Target: PhnA protein, from an unclassified member of the Deltaproteobacteria: MARGLDRHRERLEALSLLGKNLTRRAGAKCELCEGTVGKVAALEIPPLPEEPEIERCALLCESCHRVVDGGRLSPDDLRFLETSAWSDLPVVQVMSVRLLRRLAEDSVHWASSLLDSLYLSPEVEEWLKAK

Starting design, an antibody Fv with heavy chain then light chain, each numbered sequentially from 1: VH: EVQLVQSGAEVKKPGASVKVSCKASGYTFTSYSMYWVRQAPGQGLEWIGEIFTLVGIANFNEKFKSRATLTVDTSTSTAYLELSSLRSEDTAVYYCARPGPETYWGQGTLVTVSS VL: DIQMTQSPSSLSASVGDRVTITCKASQNVGNLLAWFQQKPGKAPKGLIRSGSTLQSGVPSRFSGSGSGTDFTLTISSLQPEDFATYYCQQIRYSPYTFGQGTKVEIK

Predicted complex (target, then binder):
């Protein structure tokens, strides 16, 4: 706990070093909506590992970043989850399932239906259980 | 330019089946679901169901669930509605529609069921 | 099933009139309501999504308002090309039900 500022700075530097590789993996698109308009930025998807890992990061546009961080959901704007929920990237599937669960809590039927159809690997299930 | 182009009109006898196609272009077919809606002559619009085009999983209005089948062929970007055990009250124009930020509709397919 | 009741069922109005169509849902649908325009012999055309968001290419004289159970489509200055039937649709609960339609005739 006494290492907060130094650890924070080190983490930001490590994240910065991942950015080029992350942009290449993402094809310079948002990894949730696949949009190319506007700026994209890296986000670590909780729970955070000891050191930043590219497998636990996603490249997101501003609007997707906002909803992933708990911003209000607009169900009509989130239909891209029909595709992203089936991603081969565990981080993308985790983000998608978290958003779908929030939509289902709000009684959005297509989200509940999609959730019922998903197969989740043990890796993704373990990720979703962690806080 | 999103386009949904449907198959031509059909005339069927009661008890038969019909299969309507909806070919999509101008967008990534597997990124959006496809709705099916019908409109009987002089009547309003009735939602039949939707299909998640990436995985081929469908949800139905319970009214149609026992008689309707929704499928896709992703290689041709085409969605299909099959309705079996046709009755005269199934006479309608059948539409495909793609939901999302913008909604796009096919031109409609008239299915006439008469003896 | 959610019942969507539109009022009026039909109306006649003159070019330039302000037209208001209402849609009442039997249960709270949030803002998950769309409005469509349909001309005779044509497929429906999307006007409004999410209760109030104007779809691309739709003239600004069209607007939508409301949330929950009570929704309104307004045409601020009716034009000759606005002769059509208008439908609301809720998309919160399956089946995604439509209102019965409102026919707008221009005098």
């Amino acid at each position: 706990m006494a290492r907060g500022l130094d650890r924070h700075r080190e983490r930001l530097e490590a994240l910065s070093l991942l950015g080029k590789n992350l942009t290449r993996r993402a094809g310079a698109k948002c990894e949730l909506c696949e949009g190319t308009v506007g700026k994209v930025a890296a986000l670590e998807i909780p729970p955070l590992p000891e050191e930043p890992e590219i497998e636990r990061c996603a490249l997101l546009c501003e609007s997707c970043h906002r909803v992933v961080d708990g911003g209000r959901l607009s169900p009509d704007d989130l239909r891209f989850l029909e595709t992203s929920a089936w991603s081969d990237l565990p981080v993308v599937q985790v983000m998608s399932v978290r958003l779908l669960r929030r939509l289902a809590e709000d009684s959005v039927h297509w989200a509940s239906s999609l959730l019922d159809s998903l197969y989740l690997s043990p890796e993704v299930e373990e990720w979703l259980k962690a806080k | 330019e999103v386009q949904l182009v449907q198959s031509g009109a059909e005339v069927k006898k009661p008890g038969a089946s019909v299969k309507v196609s909806c070919k999509a272009s101008g967008y990534t077919f597997t990124s959006y679901s496809m709705y099916w809606v019908r409109q009987a002559p002089g009547q309003g619009l009735e939602w039949i169901g939707e299909i998640f085009t990436l995985v081929g999983i469908a949800n139905f209005n319970e009214k149609f669930k026992s008689r309707a089948t929704l499928t896709v062929d992703t290689s041709t970007s085409t969605a299909y509605l099959e309705l079996s055990s046709l009755r005269s009250e199934d006479t309608a124009v059948y539409y495909c529609a793609r939901p999302g930020p913008e909604t796009y509709w096919g031109q409609g397919t008239l299915v006439t069921v008469s003896s | 099933d959610i019942q969507m009741t539109q009022s009026p069922s039909s109306l006649s109005a003159s070019v330039g009139d302000r037209v208001t169509i209402t849609c009442k849902a039997s249960q709270n649908v949030g803002n998950l309501l769309a409005w469509f325009q349909q001309k005779p012999g044509k497929a429906p055309k999307g006007l409004i999504r999410s209760g109030s968001t104007l779809q691309s290419g739709v003239p600004s004289r069209f607007s939508g308002s409301g949330s929950g159970t009570d929704f309104t489509l307004t045409i601020s200055s009716l034009q000759p090309e606005d002769f059509a039937t208008y439908y609301c649709q809720q998309i919160r609960y399956s089946p995604y039900t439509f209102g019965q339609g409102t026919k707008v005739e221009i005098k």

Every structure described here is a computed model, and whether a swap strengthens binding, weakens it or leaves it alone is likewise a computational verdict, not a measurement.

## Heavy-chain Tyr32Leu

Heavy-chain Tyr32 sits in CDR-H1, at the edge of the interface. Its large polar ring does little there, only grazing Glu82 of the target. This mutant replaces it with leucine, which is smaller and purely aliphatic.

The modelled interaction gets much stronger, and Tyr32Leu is carried forward into the running best. Leu32 now rests against target Arg79. A likely reason is that a compact greasy side chain can lie along the carbon chain of the arginine, where the tyrosine found no real partner.

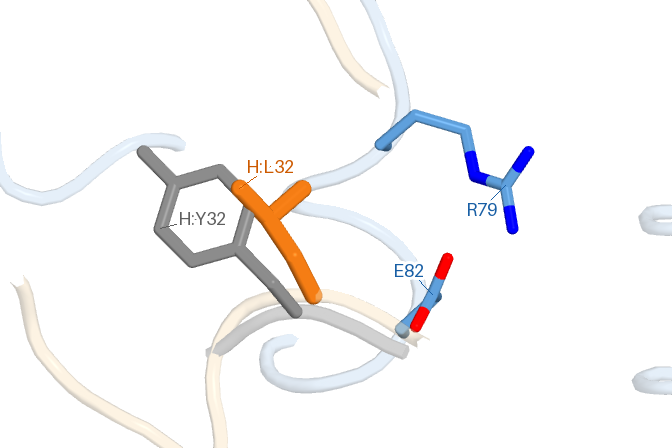
Heavy-chain Tyr32Leu beside target Arg79 and Glu82, with the old side chain in gray, the new one in orange and the target's residues in blue. In every panel, a dashed line is a polar contact in that particular model; the discussion ignores those that don't recur across predictions.

## Light-chain Ser50Phe

Light-chain Ser50, in CDR-L2, is a small residue with a hydroxyl group, and it hydrogen-bonds to target Asp76. The swap puts a phenylalanine in its place, trading a small polar side chain for a large aromatic one.

Against the running best, the modelled interaction gets much weaker, so Ser50 stays. The model finds no placement for this mutant that can be trusted, so there are no new contacts to read. The probable problem is that phenylalanine cannot offer Asp76 a side-chain hydrogen bond, and it brings a bulky ring to a spot that held a small residue.

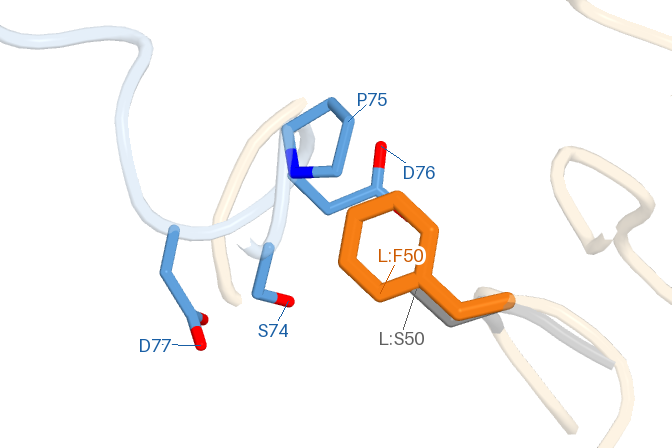
Light-chain Ser50Phe laid onto the earlier design's pose, with target Ser74, Pro75, Asp76 and Asp77.

## Heavy-chain Phe52Leu

Heavy-chain Phe52 belongs to CDR-H2 and has one of the broadest footprints in the interface. Its ring lies against Glu82, Trp110, Ser113 and Leu114 of the target. Leucine keeps the greasy character but is smaller and has no ring.

The modelled interaction becomes much weaker, and the running best keeps Phe52. No reliable pose comes out for the mutant. Leucine probably fills too little of the space that the aromatic ring occupies among these residues, though without a pose this remains an inference.

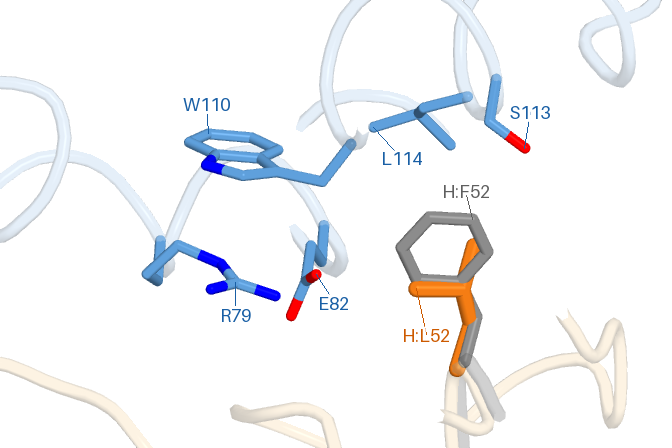
Heavy-chain Phe52Leu with target Arg79, Glu82, Trp110, Ser113 and Leu114.

## Heavy-chain Ser31Gly + heavy-chain Phe52Leu + light-chain Tyr96Gln

This mutant combines three swaps. Heavy-chain Ser31, in CDR-H1, makes only slight contact with target Arg79, Phe80, Glu82 and Thr83, and glycine removes its side chain altogether. Heavy-chain Phe52 has the broad packing just described. Light-chain Tyr96, in CDR-L3, both packs against target His109 and hydrogen-bonds to it; glutamine stays polar but gives up the ring.

Compared with the running best, this is a much weaker modelled interaction, and none of the three swaps is kept. Again the model does not settle on a binding pose. Phe52Leu on its own gives an equally poor verdict, so it may account for the whole loss. What Ser31Gly and Tyr96Gln contribute cannot be told from this mutant.

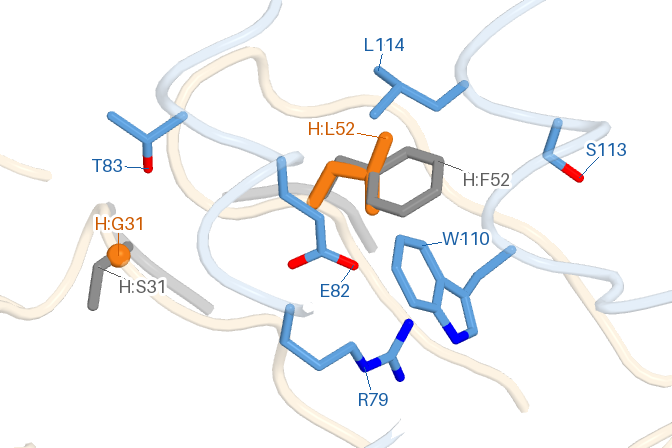
Heavy-chain Ser31Gly and Phe52Leu with target Arg79, Glu82, Thr83, Trp110, Ser113 and Leu114.

## Light-chain Arg92Tyr

Light-chain Arg92, in CDR-L3, has several roles. Its side chain hydrogen-bonds to the backbone of target Asp106, forms a salt bridge with that same aspartate and packs on Ser107. Its own backbone pairs with the backbone of His109. The swap brings in tyrosine, an aromatic residue with no charge.

The modelled interaction gets much weaker, and Arg92 stays in the running best. No dependable placement emerges for Tyr92. A rigid, bulky ring is probably a poor stand-in for a long, flexible polar side chain here, but the result does not show which of the arginine's contacts matters most.

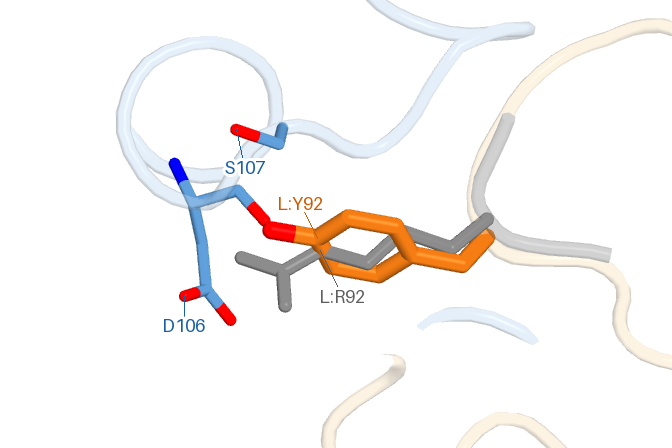
Light-chain Arg92Tyr laid onto the earlier design's pose, with target Asp106 and Ser107.

## Light-chain Tyr93Arg

Next along CDR-L3 is light-chain Tyr93, whose ring packs on target Ser107. Arginine is also long, but it replaces the aromatic ring with a positive charge.

Here too the modelled interaction is much weaker, and the running best does not change. The mutant has no pose firm enough to interpret. The plainest inference is that the position depends on the tyrosine's ring, which arginine cannot replace.

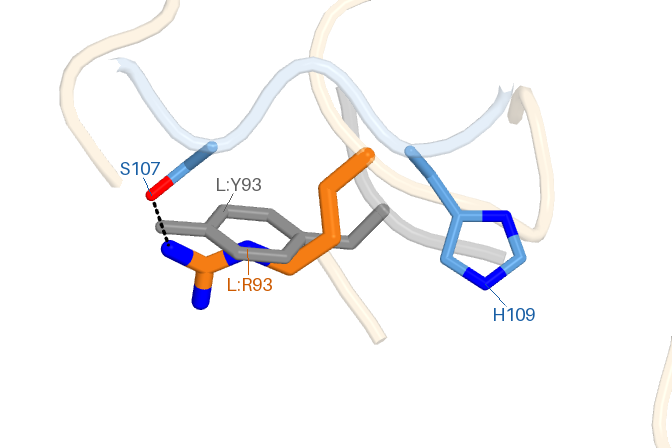
Light-chain Tyr93Arg with target Ser107 and His109.

## Heavy-chain Phe52Ile

This mutant returns to heavy-chain Phe52 and its packing against target Glu82, Trp110, Ser113 and Leu114. Isoleucine is about the size of leucine but is branched closer to the backbone.

The modelled interaction gets much weaker, so Phe52 remains. As with leucine, no trustworthy pose appears. Two aliphatic side chains of different shape now fare equally badly, which supports the idea that this site needs the size and flatness of an aromatic ring, and not merely something hydrophobic.

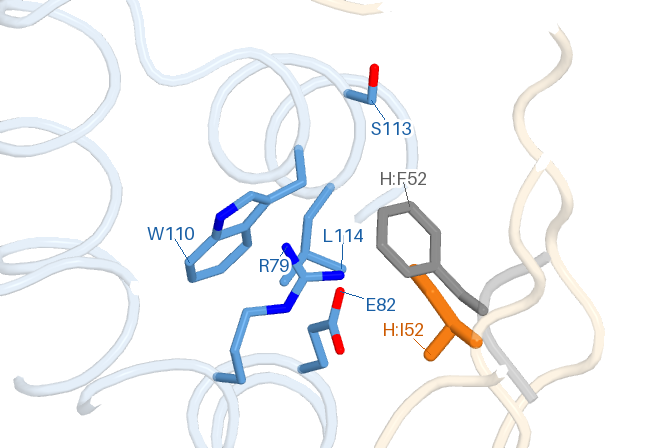
Heavy-chain Phe52Ile with target Arg79, Glu82, Trp110, Ser113 and Leu114.

## Heavy-chain Ser33Ile + heavy-chain Glu50Tyr + light-chain Ser50Thr

Three polar positions change together. Heavy-chain Ser33, in CDR-H1, hydrogen-bonds to target Arg79 through its side chain and to Glu82 through its backbone. Heavy-chain Glu50, in CDR-H2, forms a salt bridge with Arg79. Light-chain Ser50 hydrogen-bonds to Asp76. The replacements are a greasy isoleucine, an uncharged tyrosine and a threonine, which keeps the hydroxyl.

The modelled interaction falls to much weaker than the running best, and all three swaps are dropped. There is no confident placement to examine. Two of the swaps strip away polar partners of Arg79, including the negative charge opposite it, and this is a reasonable suspect. The mutant cannot separate the three effects, however, and Ser50Thr may be harmless.

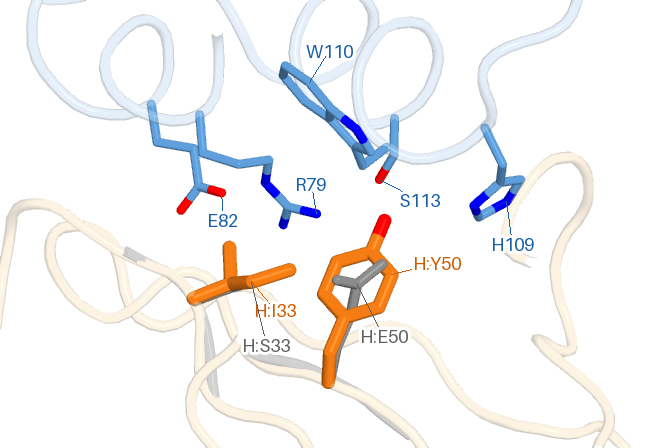
Heavy-chain Ser33Ile and Glu50Tyr laid onto the earlier design's pose, with target Arg79, Glu82, His109, Trp110 and Ser113.

## Light-chain Ser94Asn

Light-chain Ser94, in CDR-L3, packs on target His109 without hydrogen-bonding to it. Asparagine is somewhat longer and carries an amide group.

The modelled interaction gets stronger, a plain gain, and Ser94Asn joins Tyr32Leu in the running best. Asn94 still packs on His109 and now hydrogen-bonds to it as well. Elsewhere, heavy-chain Tyr35 gains a hydrogen bond to Arg79. The extra reach and polarity of the amide probably explain the new bond to the histidine.

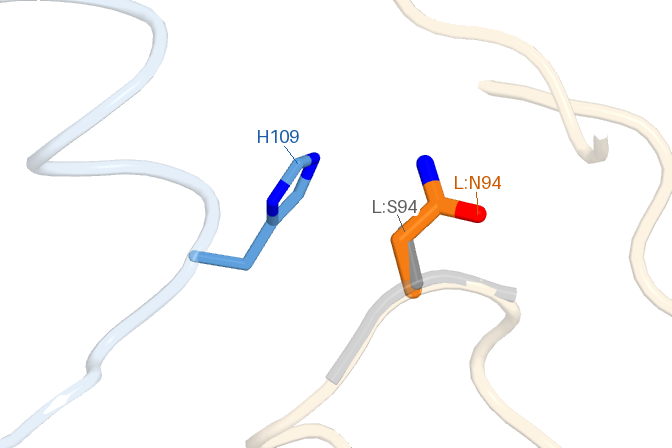
Light-chain Ser94Asn beside target His109.

## Heavy-chain Ile57His + light-chain Asn31Trp + light-chain Tyr93Met

Heavy-chain Ile57, in CDR-H2, packs on target Ser117. Light-chain Asn31, in CDR-L1, scarcely meets Arg72. Light-chain Tyr93 packs on Ser107. Histidine, tryptophan and methionine replace them.

The modelled interaction is much weaker, and the running best stands. This time there is a pose to read, and it shows a thinner interface. His57 only brushes Ser113, Trp31 has no lasting contact with the target, and Met93 merely skims His109. Three other contacts disappear: the Tyr35 bond to Arg79, the Arg92 salt bridge with Asp106 and the Asn94 bond to His109. Losing the ring at position 93 may contribute, as it may with arginine there, but no single swap can be blamed.

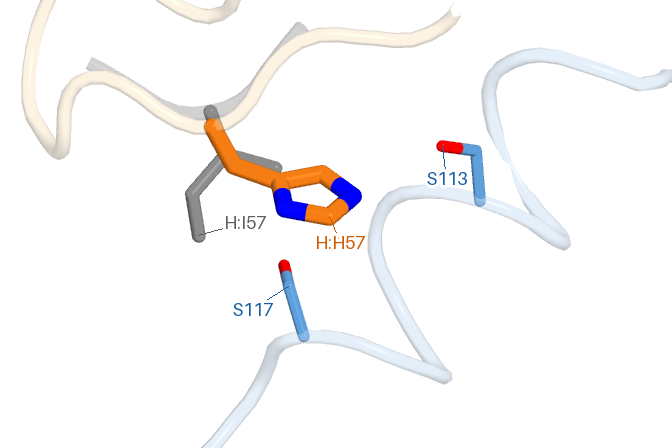
Heavy-chain Ile57His with target Ser113 and Ser117.

## Light-chain Leu32Thr

Light-chain Leu32, in CDR-L1, packs on target Pro75 and Val108. Threonine is smaller and partly polar.

The modelled interaction is essentially unchanged, and the running best keeps Leu32. Thr32 still packs on Pro75 but no longer on Val108. Arg92 also stops packing on Ser107, and Tyr96 on His109. These losses would suggest some weakening, so the contacts do not explain why the verdict stays level.

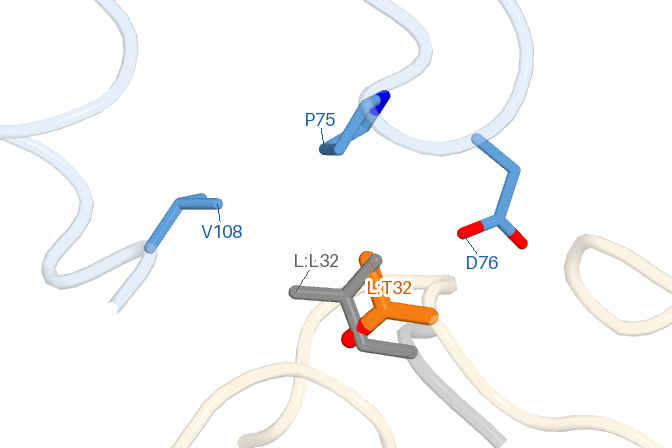
Light-chain Leu32Thr with target Pro75, Asp76 and Val108.

## Heavy-chain Ser33Asp

In the running best, the side chain of heavy-chain Ser33 hydrogen-bonds to both Arg79 and Glu82 of the target, and its backbone also bonds to Glu82. Aspartate is still small but adds a negative charge.

The modelled interaction gets much weaker, and Ser33 is retained. The mutant yields no pose worth reading. The new charge might be expected to suit Arg79, but it also arrives next to Glu82, and repulsion between like charges is the likelier explanation.

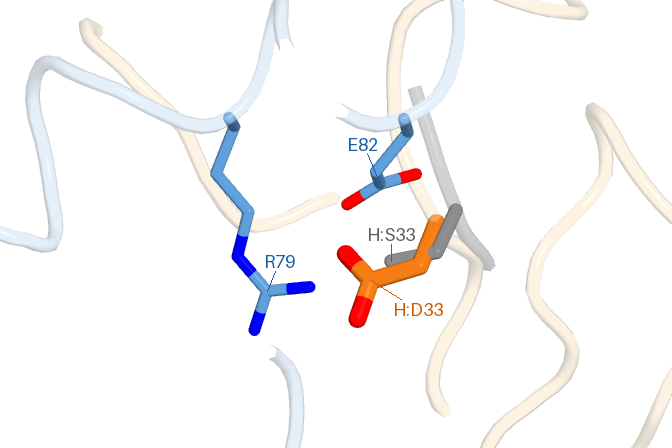
Heavy-chain Ser33Asp laid onto the earlier design's pose, with target Arg79 and Glu82.

## Heavy-chain Leu32Phe + heavy-chain Pro101Arg + light-chain Tyr96Phe

Heavy-chain Leu32, carried in the running best, packs on target Arg79. Heavy-chain Pro101, in CDR-H3, lightly touches Asp76 and Asp77. Light-chain Tyr96 packs on His109. The mutant places phenylalanine at position 32, arginine at 101 and phenylalanine at 96, where the ring survives but the hydroxyl does not.

A much weaker modelled interaction results, and nothing is carried forward. With no reliable pose and three simultaneous swaps, the cause stays open. A positive charge near two aspartates looks attractive on paper, yet it does not rescue this combination.

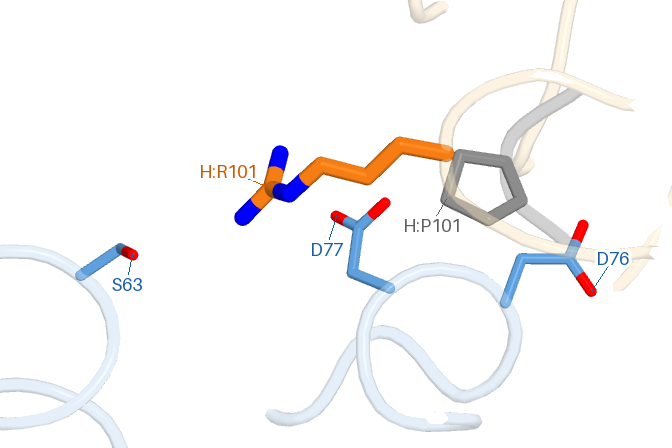
Heavy-chain Pro101Arg with target Ser63, Asp76 and Asp77.

## Heavy-chain Ser31Phe

Heavy-chain Ser31 has only light contact with target Arg79, Glu82 and Thr83. Phenylalanine gives this position a large hydrophobic ring.

The modelled interaction gets weaker, though not drastically, and Ser31 stays. Phe31 does make more contact than serine, packing on Glu34 and Thr83. A greasy ring against a charged glutamate is probably a poor match, so the added contact need not help.

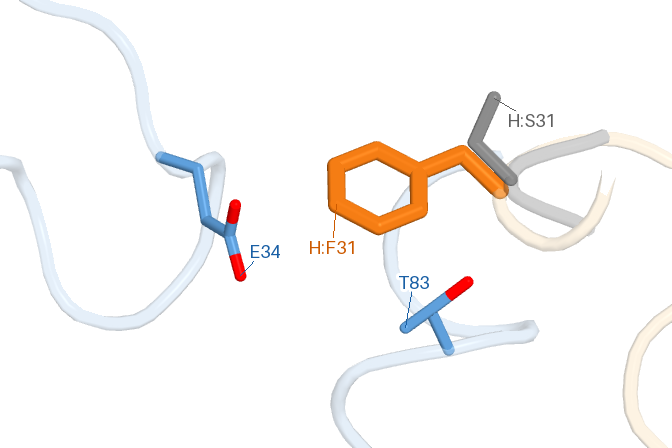
Heavy-chain Ser31Phe with target Glu34 and Thr83.

## Light-chain Ile91Ser

Light-chain Ile91, in CDR-L3, just touches target Asp76. Serine is smaller and polar.

The modelled interaction gets stronger, again a plain gain, and Ile91Ser enters the running best beside Tyr32Leu and Ser94Asn. Ser91 touches Asp76 as lightly as isoleucine did. Around it, heavy-chain Asn59 begins to pack on His109, while Asn94 loses its hydrogen bond to that histidine and Tyr96 its packing. This mixed exchange does not account for the improvement.

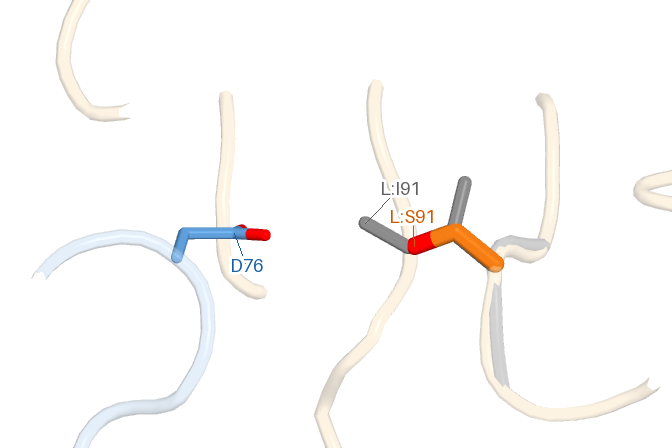
Light-chain Ile91Ser beside target Asp76.

## Light-chain Arg92Gln

Light-chain Arg92 still has its full set of contacts: the side-chain hydrogen bond to the backbone of Asp106, the salt bridge with Asp106, the packing on Ser107 and the backbone pairing with His109. Glutamine is long and polar but uncharged.

The modelled interaction holds level, so the running best keeps Arg92. Gln92 preserves everything except the salt bridge. The charge therefore seems to add little overall, while a long polar side chain suffices for the other contacts.

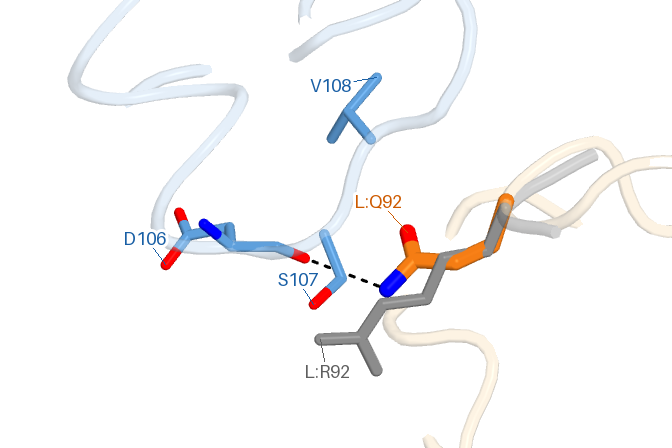
Light-chain Arg92Gln with target Asp106, Ser107 and Val108.

## Heavy-chain Gly100Ala + heavy-chain Pro101Ile + light-chain Arg92Gln

Two neighbors in CDR-H3 change along with light-chain Arg92, whose contacts are as above. Heavy-chain Gly100 grazes target Asp76 and Arg79, and Pro101 grazes Asp76. Alanine adds one methyl group, and isoleucine a larger aliphatic side chain.

The modelled interaction gets plainly stronger, and all three swaps are carried forward. Ala100 now packs on Asp76, while Ile101 still only grazes it. Gln92 keeps its hydrogen bond to the Asp106 backbone and its backbone pairing with His109, but not the packing on Ser107. Light-chain Leu32 gains packing on Asp76, and Tyr96 packs on His109 again. Arg92Gln alone leaves the prediction level, so the gain probably needs the heavy-chain pair, though the share of each swap is unresolved.

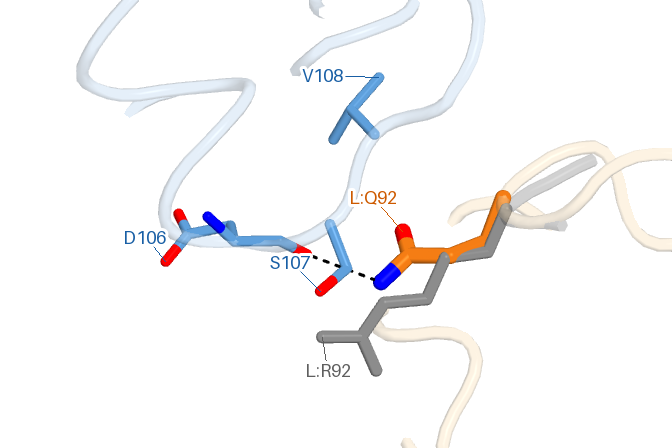
Light-chain Arg92Gln, from the mutant that also carries the two CDR-H3 swaps, with target Asp106, Ser107 and Val108.

## The best design

The last mutant is the overall best, with a modelled interaction much stronger than the starting design's. It carries heavy-chain Tyr32Leu + Gly100Ala + Pro101Ile and light-chain Ile91Ser + Arg92Gln + Ser94Asn.

Best design, heavy chain then light chain: VH: EVQLVQSGAEVKKPGASVKVSCKASGYTFTSLSMYWVRQAPGQGLEWIGEIFTLVGIANFNEKFKSRATLTVDTSTSTAYLELSSLRSEDTAVYYCARPAIETYWGQGTLVTVSS VL: DIQMTQSPSSLSASVGDRVTITCKASQNVGNLLAWFQQKPGKAPKGLIRSGSTLQSGVPSRFSGSGSGTDFTLTISSLQPEDFATYYCQQSQYNPYTFGQGTKVEIK

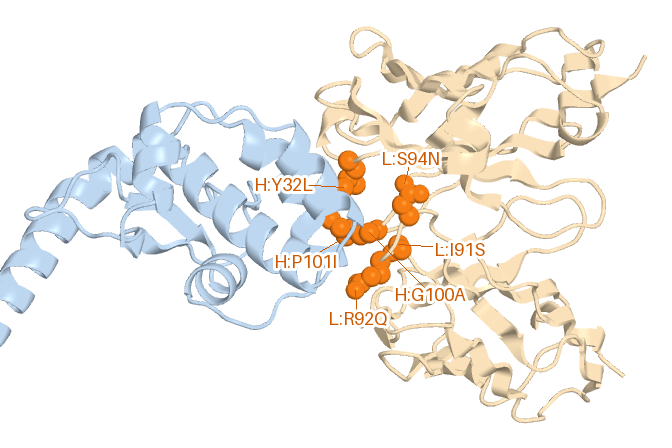
The whole final complex, with the target in pale blue, the binder in pale orange and the side chains that differ from the start as orange spheres.

## What this target wants from a binder

The predictions favor an aromatic anchor at heavy-chain position 52, set among Glu82, Trp110, Ser113 and Leu114. Phenylalanine serves, and both leucine and isoleucine fail.

Around Arg79 they favor small or compact partners: leucine at heavy-chain 32, and serine at 33, where aspartate fails beside Glu82. Glu50 supplies the opposite charge to Arg79 and is best kept, although it is changed only in company. At heavy-chain 31, a large greasy ring is best avoided.

On the light chain, position 50 favors a small side chain that can hydrogen-bond to Asp76; phenylalanine fails, and threonine is unresolved. Position 92 wants a long polar side chain, charged or not, but not tyrosine. Position 93 appears to want its tyrosine, since arginine fails alone and methionine fails in company. Asparagine at 94 suits His109. Position 32 tolerates leucine or threonine, and serine at 91 is favored for reasons the contacts do not show.

Small aliphatic residues at heavy-chain 100 and 101 look promising near Asp76, but only as a pair and together with Gln92. Other modelled contacts, such as heavy-chain Leu54 and Val55 against Trp86 and light-chain Arg49 with Asp77, are never varied, so keeping them is the cautious choice.